# Reading a RecX Binder One Mutation at a Time

Our target was the regulatory protein RecX from Ectothiorhodospiraceae, and the binder was a small protein of 85 residues.

Target sequence: MRRNRRRPEDPAEPGDPYADGVRLLARREHSRSELRRKLAHKGHEPEALDEALDRLAAQRYQSDARFVETFVRHRVQQGYGPVRIAAELRERGIGESESEAGIAAAGADWQQLAEEALHRRFGDLPPEDAREWAKRARFLQYRGFSADLVRRALKR

Starting binder, the first running best: EEELEELENEVEFIEEDLKEKEKALLSGGAKKYSPAQKKRLKEIAKRFKELKKKAGKNPKKLKELIKEQKNSLKAFDDYDYDYDQ

Predicted starting complex, target first:
């Protein structure tokens, strides 16, 4: 899909994909797949994109491993569980085995994190009835904790 | 009846996520966001309030609201500062 005269002007197109990649990575870590997608949206040609991404990885500016580590740490700090974190990593192009390894490497106490998320949202008082219990269970599921963790965190 | 309650709970949880993101932008502990990123979050929050009001208790509209807002928040996370702390 080469450029032609009838293609609308794209103000971001003339840039250097390597320099654009450096600017994006300066803000935060990116997976290769996420970075590729952002640079493609800026209008860079596929071959130039791949060359820039290869350079960024070779120079260690871009690293999937660092992205996973940083992403997982941040999501854990926000109170998200492993099911949601895995789904978010997949959307950013991280394969299942690398995702599982990165989540495990965080060394998080998922039971404690689920309990902390409950405390932060609902306080220390036990649920008043079965309906409140179910709402709290759905909240933990929304945060990405497994059914087993939900049950244990709610002590049922 | 239980489906409606589950949808309403999820809308509430999404609203809480929006508030947490807005708080993070105002806290001052993060690197400077671009004006475009701040504008994007305000647009997402405004759109959420509009769709929530229009949806009322209509399960079909609540499902559409939830889907749209989850996608919007995922796209916003691609731009945010959350990993620079």
């Amino acid at each position: 899909m080469r450029r032609n005269r009838r293609r609308p002007e794209d103000p971001a197109e003339p840039g250097d994909p390597y320099a654009d990649g450096v600017r994006l990575l300066a803000r935060r870590e990116h997976s290769r797949s996420e970075l590729r997608r952002k640079l493609a949206h800026k209008g860079h040609e596929p071959e130039a994109l791949d060359e820039a991404l290869d350079r960024l990885a070779a120079q260690r500016y871009q690293s999937d491993a660092r992205f996973v580590e940083t992403f997982v740490r941040h999501r854990v700090q926000q109170g998200y569980g492993p099911v949601r974190i895995a789904a978010e990593l997949r959307e950013r192009g991280i394969g299942e085995s690398e995702s599982e390894a990165g989540i495990a490497a965080a060394g998080a106490d998922w039971q404690q994190l689920a309990e902390e998320a409950l405390h932060r949202r609902f306080g220390d008082l036990p649920p008043e009835d079965a309906r409140e219990w179910a709402k709290r269970a759905r909240f933990l599921q929304y945060r990405g904790f497994s059914a087993d963790l939900v049950r244990r965190a709610l002590k049922r | 009846e239980e489906e409606l309650e589950e949808l309403e709970n999820e809308v509430e949880f999404i609203e809480e996520d929006l508030k947490e993101k807005e708080k993070a932008l105002l806290s001052g502990g993060a690197k400077k966001y671009s004006p475009a990123q701040k504008k994007r979050l305000k647009e997402i929050a405004k759109r959420f309030k509009e769709l929530k009001k229009k949806a009322g208790k209509n399960p079909k509209k609540l499902k559409e609201l939830i889907k749209e807002q989850k996608n919007s928040l995922k796209a916003f996370d691609d731009y945010d500062y959350d990993y620079d702390q």

Every structure and every verdict on binding in this talk was computed; none of it was measured at the bench.

## 1. E12D

The first variant carried one mutation, E12D, in the binder's first helix. The predicted effect was negative, so the starting design remained the running best. In that design, Glu12 formed salt bridges with the target's Arg121 and Lys135. Asp12 kept the negative charge but held no steady contact with the target. The likely reason is length: aspartate is one carbon shorter than glutamate, and here that may have left the charge out of reach.

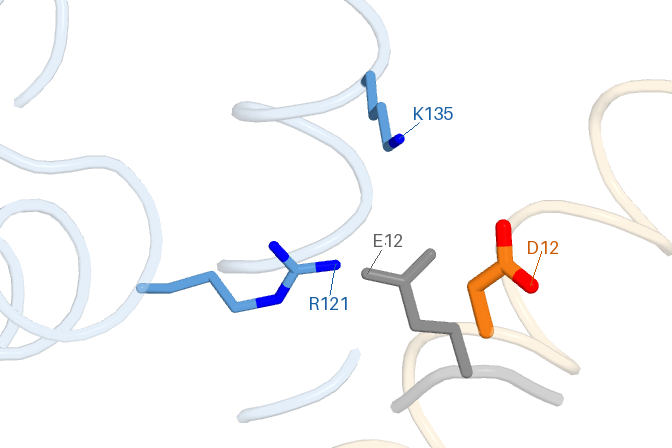
Close-up of E12D, with the old side chain in gray, the new one in orange, and the target's Arg121 and Lys135 in blue. Throughout, dashed lines are the polar contacts of just the one model drawn; some don't hold up in repeat predictions, and the text doesn't count them.

## 2. K31E + Q37H + D77A

Next came three mutations together: K31E in a loop, Q37H in the second helix and D77A in the third. No real change was predicted, and the running best stayed put. Positions 31 and 37 had no steady target contact before or after. Residue 77 only grazed the target's Arg75, as aspartate and as alanine alike. The modelled pose shifted, though. The binder's Lys21 gained a hydrogen bond to Tyr80 and its Asp80 packed against Lys38, while Asp17 lost its salt bridge with Arg143. Those gains and losses may have roughly cancelled.

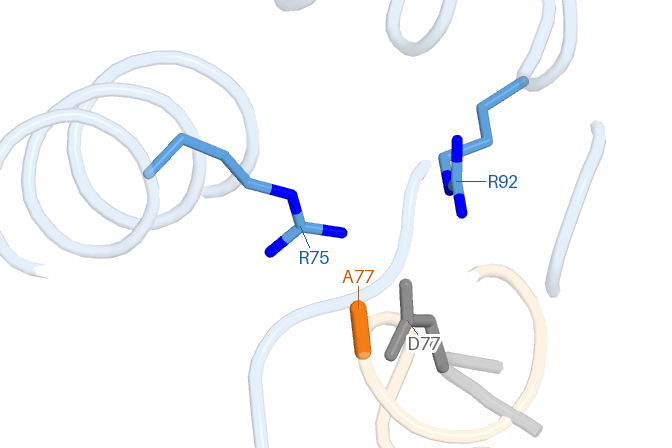
Close-up of D77A, with the target's Arg75 and Arg92 drawn.

## 3. N9T + Y79F + Y83Q

This variant combined N9T in the first helix with Y79F and Y83Q in the third. The predicted effect was again close to neutral, and the starting design was kept. Asn9 had packed on the target's Lys135, whereas Thr9 made only slight contact with Arg138. At the other end, Phe79 packed on His74, where Tyr79 had lightly met Arg28, and Gln83 settled against Lys38, having replaced a tyrosine with no steady contact. The pose also moved, bringing new contacts from the binder's Lys21, Lys74 and Asp77. One weakened contact in the first helix was perhaps offset by the new ones elsewhere.

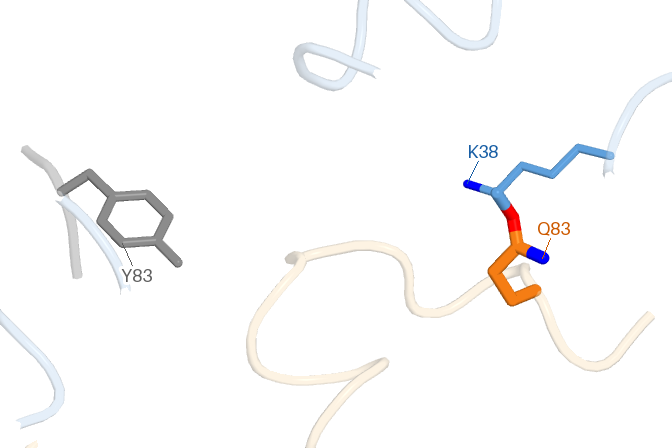
Close-up of Y83Q near the target's Lys38, with the old binder laid onto the new pose.

## 4. E12P + F13W

Two neighbors in the first helix changed here: E12P and F13W. The predicted effect was strongly negative, and the variant was dropped. Before the change, Glu12 bridged to Arg121 and Lys135, while Phe13 packed on the target's Lys135, Arg138, Phe139 and Tyr142. Afterwards the model gave no pose reliable enough to read contacts from. Proline is a poor fit inside a helix, which may have contributed, but the pair was tested together, so the tryptophan can't be judged separately.

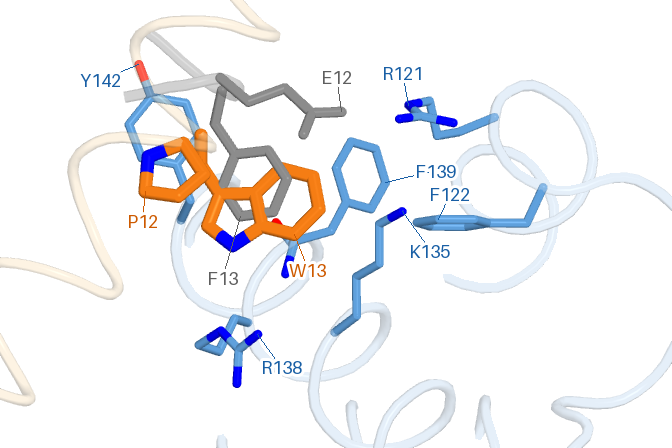
Close-up of E12P and F13W, with the target's Arg121, Phe122, Lys135, Arg138, Phe139 and Tyr142 drawn.

## 5. Y81F

A single mutation followed in the third helix, Y81F. Its predicted effect was positive, and this variant became the running best. The contacts explain little of that. Tyr81 had no steady target contact, and Phe81 gained only a slight touch on the target's Arg27. Phenylalanine lacks tyrosine's hydroxyl and is more greasy, which may have suited this spot, but the model offers no clear contact to prove it.

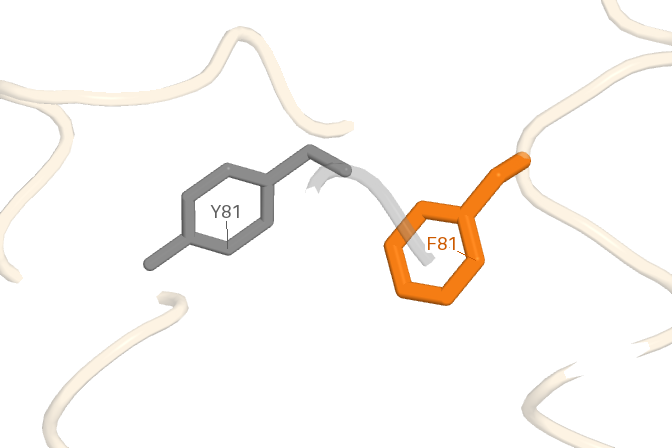
Close-up of Y81F, with the old binder laid onto the new pose and no target residue close enough to be drawn.

## 6. F13R + D17E + E20K

Three first-helix mutations were then made on the new running best: F13R, D17E and E20K. A large negative effect was predicted, so Y81F stayed in the lead. Phe13 had packed on Lys135, Arg138, Phe139 and Tyr142. Asp17 had contacted Tyr142 and bridged to Arg143, and Glu20 had also bridged to Arg143. In the variant, none of the three new residues held a steady contact, and the binder sat in a different pose. Two of the mutations brought positive charge toward a basic patch of the target, a probable source of repulsion, though the set can't be divided into individual effects.

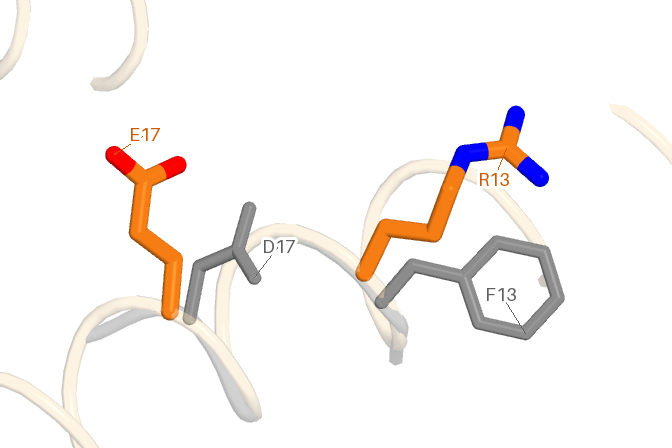
Close-up of F13R and D17E, with the old binder laid onto the new pose and no target residue close enough to be drawn.

## 7. E5T

Near the start of the first helix, E5T was tested alone. The predicted effect was negative, and the running best was unchanged. Glu5 had packed on the target's Arg131 and formed a salt bridge with it. Thr5 made only faint contact there, and the neighboring Glu6 lost its packing on Arg138. Threonine is shorter and uncharged, so it could not replace the salt bridge.

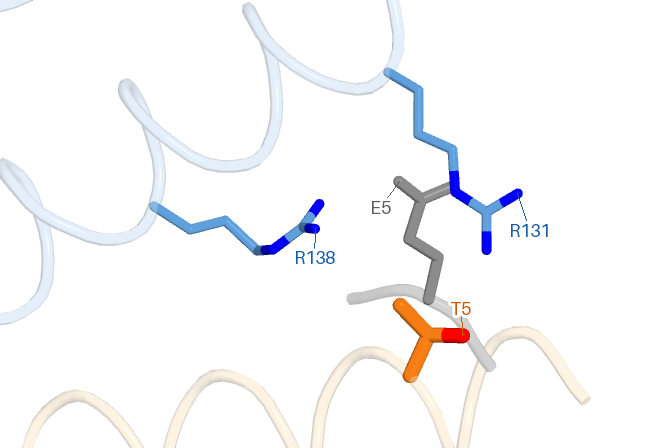
Close-up of E5T, with the target's Arg131 and Arg138 drawn.

## 8. E5I

The same position then received isoleucine, E5I. This time the predicted effect was not just negative but severely so, and the variant was set aside. Once more the salt bridge with Arg131 vanished, leaving a marginal contact. A greasy side chain offers no charge to pair with arginine, which fits the direction of the result. Why isoleucine fared so much worse than threonine is not visible in the contacts, which looked much alike at this residue.

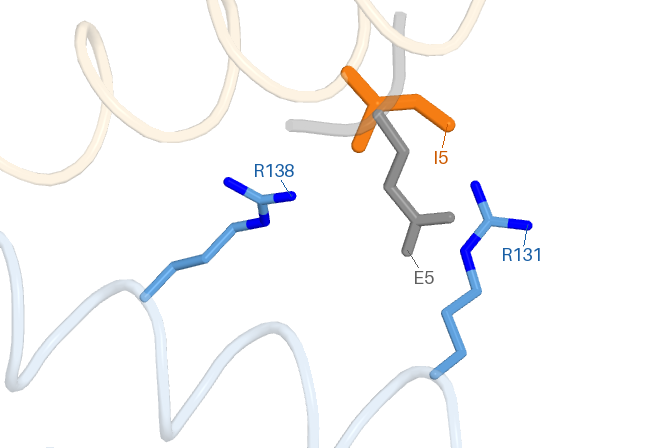
Close-up of E5I, with the target's Arg131 and Arg138 drawn.

## 9. F13E + K23Y + F81Y

This variant joined F13E and K23Y in the first helix to F81Y in the third, the last of these undoing the mutation already carried forward. The prediction was heavily negative, and the running best held. Glu13 did gain a salt bridge with the target's Arg121 and still packed on Arg138, Phe139 and Tyr142, but the packing on Lys135 was gone. Tyr23 found no steady contact, and Tyr81 lost the slight touch on Arg27. With the shifted pose, Glu5 also let go of Arg131, and Glu6 of Arg138. A new charge at position 13 may not repay the loss of an aromatic ring, although the other two mutations cloud that reading.

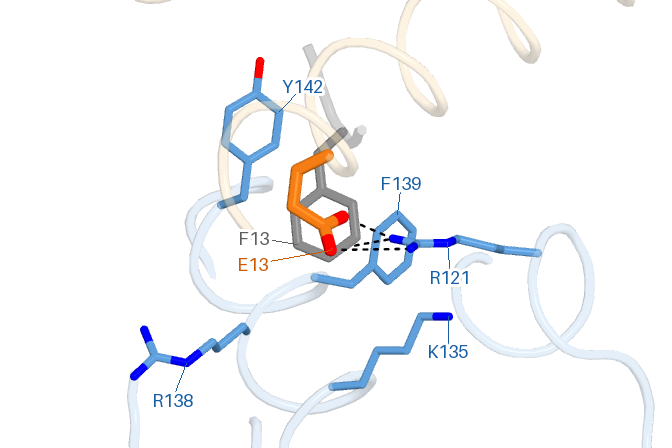
Close-up of F13E, with the target's Arg121, Lys135, Arg138, Phe139 and Tyr142 drawn.

## 10. E16R

One mutation again, in the first helix: E16R. It was predicted to have a negative effect and was not carried forward. Glu16 had packed on the target's Arg121 and paired with its charge. Arg16 still packed there, but now two positive charges faced each other, and Glu5 lost its packing on Arg131. Like-charge repulsion is the natural inference.

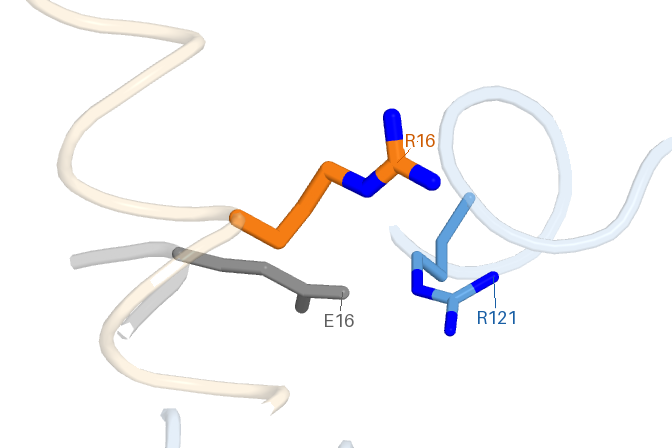
Close-up of E16R, with the target's Arg121 drawn.

## 11. D17V

One helical turn from position 13, D17V replaced an acid with a small greasy residue. The predicted effect was strongly negative, leaving the running best in place. Asp17 had made a hydrogen bond to Tyr142, packed on it, and bridged to Arg143. The variant's pose was too uncertain for its contacts to be trusted. Valine's side chain can neither carry charge nor form hydrogen bonds, so it could not have kept those polar links.

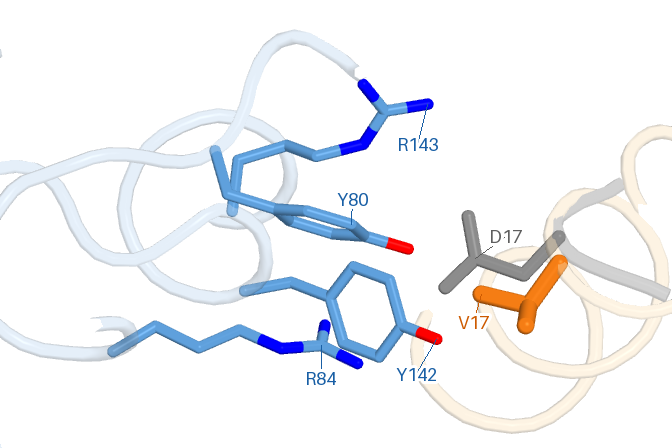
Close-up of D17V, laid onto the earlier design's pose, with the target's Tyr80, Arg84, Tyr142 and Arg143 drawn.

## 12. E16F + D80A

Position 16 returned with a different residue, E16F, alongside D80A in the third helix. A large positive effect was predicted, and the pair became the running best. Glu16's salt bridge with Arg121 was given up, but Phe16 packed on the target's Arg120, Arg121 and Phe139. Ala80 brushed His74, where Asp80 had no steady contact. The pose shifted too, and the binder's Asp77 gained packing and a hydrogen bond with Tyr80, plus a salt bridge with Arg84. The broader aromatic packing probably helped, but neither mutation was tested alone.

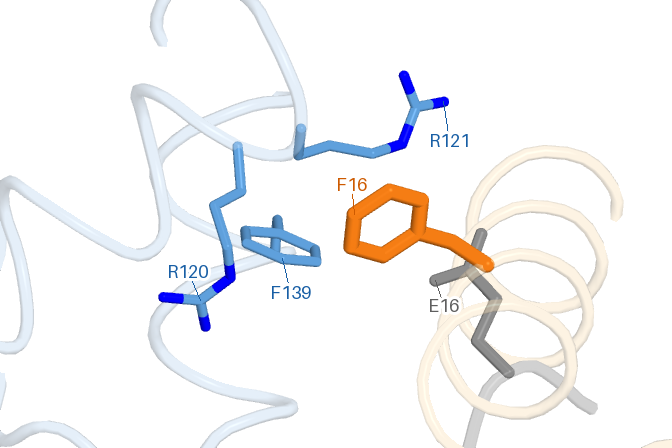
Close-up of E16F, with the target's Arg120, Arg121 and Phe139 drawn.

## 13. E10M + I14Y

On that new background, the first helix took E10M and I14Y. The predicted effect was sharply negative, and the variant was left behind. Met10 packed on the target's Tyr142, which Glu10 had only grazed, while Tyr14 lost the steady packing that Ile14 had made on that same residue. Nearby, Asn9 and Phe13 came off Lys135, and Phe13 also left Arg138. New contacts from Glu6, Phe13 and Asp17 evidently did not compensate. Tyrosine's bulk may have disturbed the packing, but the two mutations remain entangled.

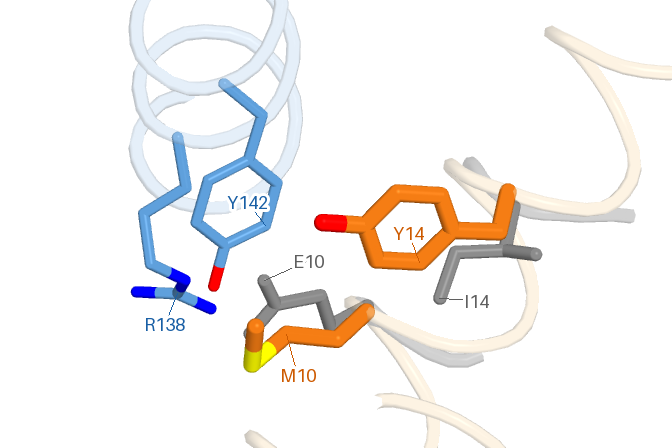
Close-up of E10M and I14Y, with the target's Arg138 and Tyr142 drawn.

## 14. N9L + K21Y

N9L and K21Y, both in the first helix, came next. Their combined effect was predicted to be negative, so the running best survived. Leu9 still packed on Lys135, as Asn9 had. Tyr21 swapped Lys21's hydrogen bond to Tyr80 for light touches on Arg75, Gln78 and Tyr80. As the pose shifted, Asp17 and Asp77 picked up new salt bridges, but Phe13 left Lys135 and Asp77 lost its contacts with Tyr80. The loss of these established contacts is a plausible cause, with no way to apportion it.

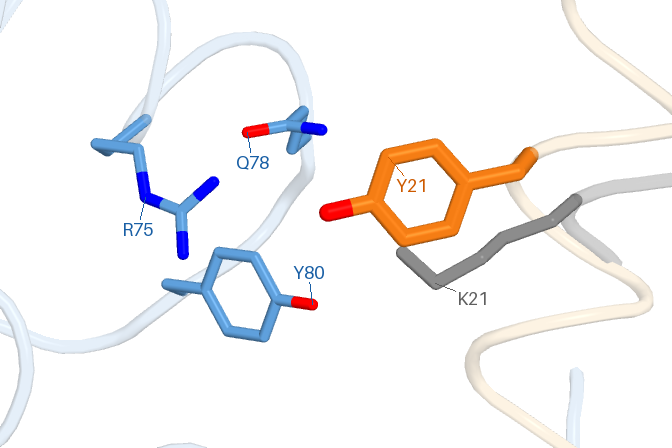
Close-up of K21Y, with the target's Arg75, Gln78 and Tyr80 drawn.

## 15. F13Y + D17Y + A80K

Two tyrosines entered the first helix, F13Y and D17Y, and A80K changed the third. The predicted effect was negative by a wide margin, and nothing was carried forward. Phe13 had its broad packing, Asp17 its links to Tyr142 and Arg143, and Ala80 a mere touch on His74. No dependable pose emerged for the variant. Losing the acid at 17 removed a partner for Arg143, one likely contributor among three.

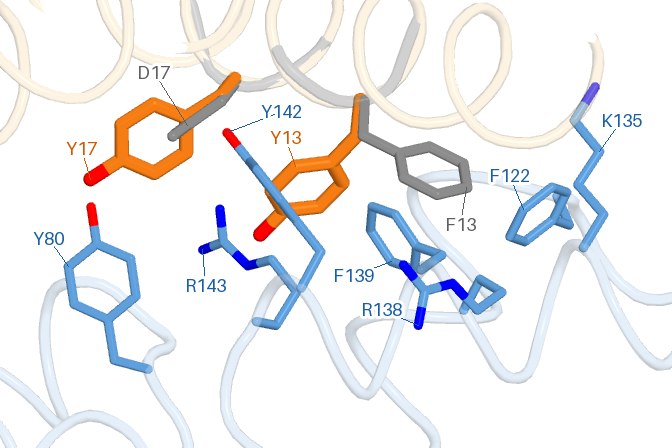
Close-up of F13Y and D17Y, laid onto the earlier design's pose, with target residues including Phe139, Tyr142 and Arg143 drawn.

## 16. E12L + D78N

E12L in the first helix was paired with D78N in the third. Again the predicted effect was strongly negative, and the running best stood. Leu12 only skimmed Arg121 and Lys135, the two residues Glu12 had bridged. Asp78 had bridged to Arg75 and Arg92 while sitting near the like-charged Glu88; Asn78 made hydrogen bonds to the same two arginines. The lost charge at position 12 is a reasonable suspect, though this variant alone can't settle it.

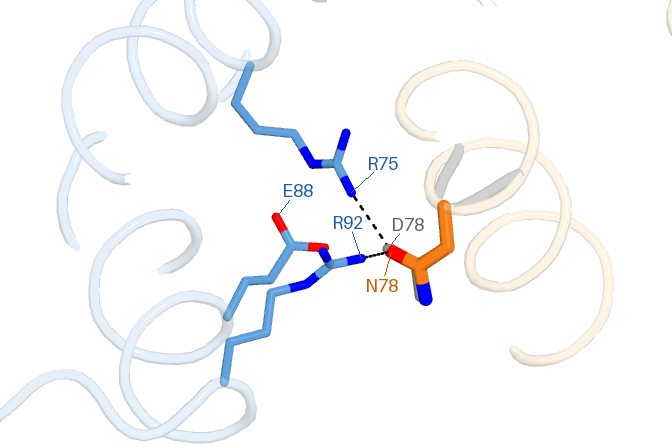
Close-up of D78N, with the target's Arg75, Glu88 and Arg92 drawn.

## 17. I14L

A subtle mutation, I14L, exchanged one greasy side chain for another of the same size. The predicted effect was nonetheless negative, and isoleucine was kept. Both residues packed on the target's Tyr142, so the listed contacts do not explain the drop. The different branching of the side chain may matter, but that is only a guess.

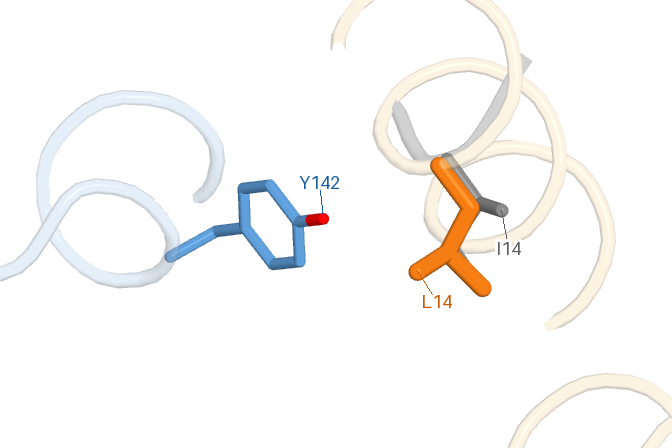
Close-up of I14L, with the target's Tyr142 drawn.

## 18. N9D + Q37A + D78N

This variant brought together N9D in the first helix, Q37A in the second and D78N in the third. The predicted effect was positive, and it became the running best. Asp9 kept Asn9's packing on Lys135 and added salt bridges with Lys135 and Arg138. Position 37 had no steady contact either way. Asn78 again exchanged salt bridges for hydrogen bonds to Arg75 and Arg92, and Gln85 lost its packing on Arg28. The new negative charge at position 9 is the most visible gain, but the three mutations were not separated.

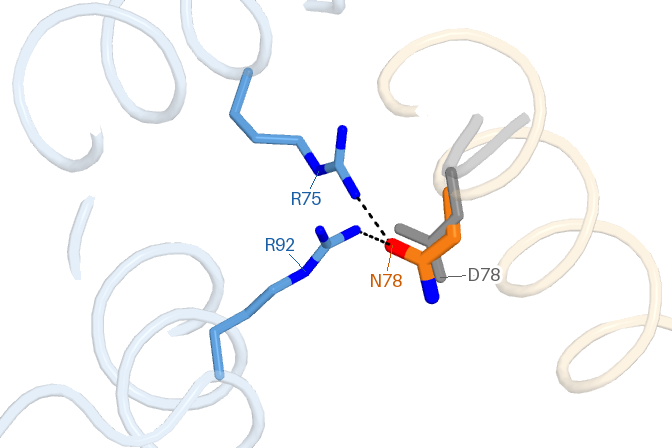
Close-up of D78N, with the target's Arg75 and Arg92 drawn.

## The overall best

That variant ended as the overall best, with a large predicted improvement over the start. It carried N9D, E16F, Q37A, D78N, D80A and Y81F.

Final binder sequence: EEELEELEDEVEFIEFDLKEKEKALLSGGAKKYSPAAKKRLKEIAKRFKELKKKAGKNPKKLKELIKEQKNSLKAFDNYAFDYDQ

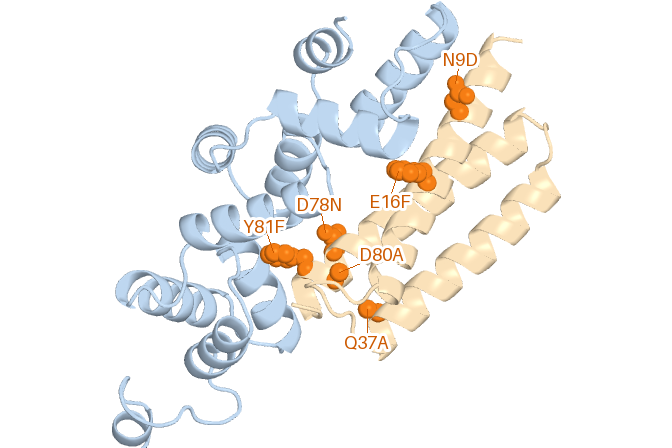
The whole final complex, with the target in pale blue, the binder in pale orange, and the side chains that differ from the start as orange spheres.

## What this target wants from a binder

The predictions favor a first helix that sets acids against the target's basic residues and places greasy side chains between them. Position 5 wants glutamate for Arg131; threonine and isoleucine both failed to replace it. Position 12 wants glutamate for Arg121 and Lys135, since even aspartate fell short. Position 17 favors aspartate, facing Tyr142 and Arg143; valine alone was strongly disfavored, and glutamate and tyrosine appeared only in losing combinations. Aspartate at position 9 looks promising beside Lys135 and Arg138, with the doubt that it came in a group.

Among the greasy positions, 13 favors phenylalanine: every variant that replaced it fell far behind, though always with other mutations present. Position 14 favors isoleucine over leucine. Position 16 appears to suit phenylalanine, while arginine there was unfavorable.

In the third helix, phenylalanine at 81 helped on its own, and in the final model it packed on Arg28, Phe67, Thr70, Phe71 and His74. Asp77 reached Tyr80 and Arg84. Asparagine at 78 is compatible with a strong design, but its own effect is unresolved, having appeared in one losing and one winning combination.

What to avoid, on these predictions, is positive charge facing the target's arginines and lysines, and the loss of the acids that pair with them. Conservative swaps deserve caution too: E12D and I14L both looked gentle on paper, and both were predicted to weaken the design.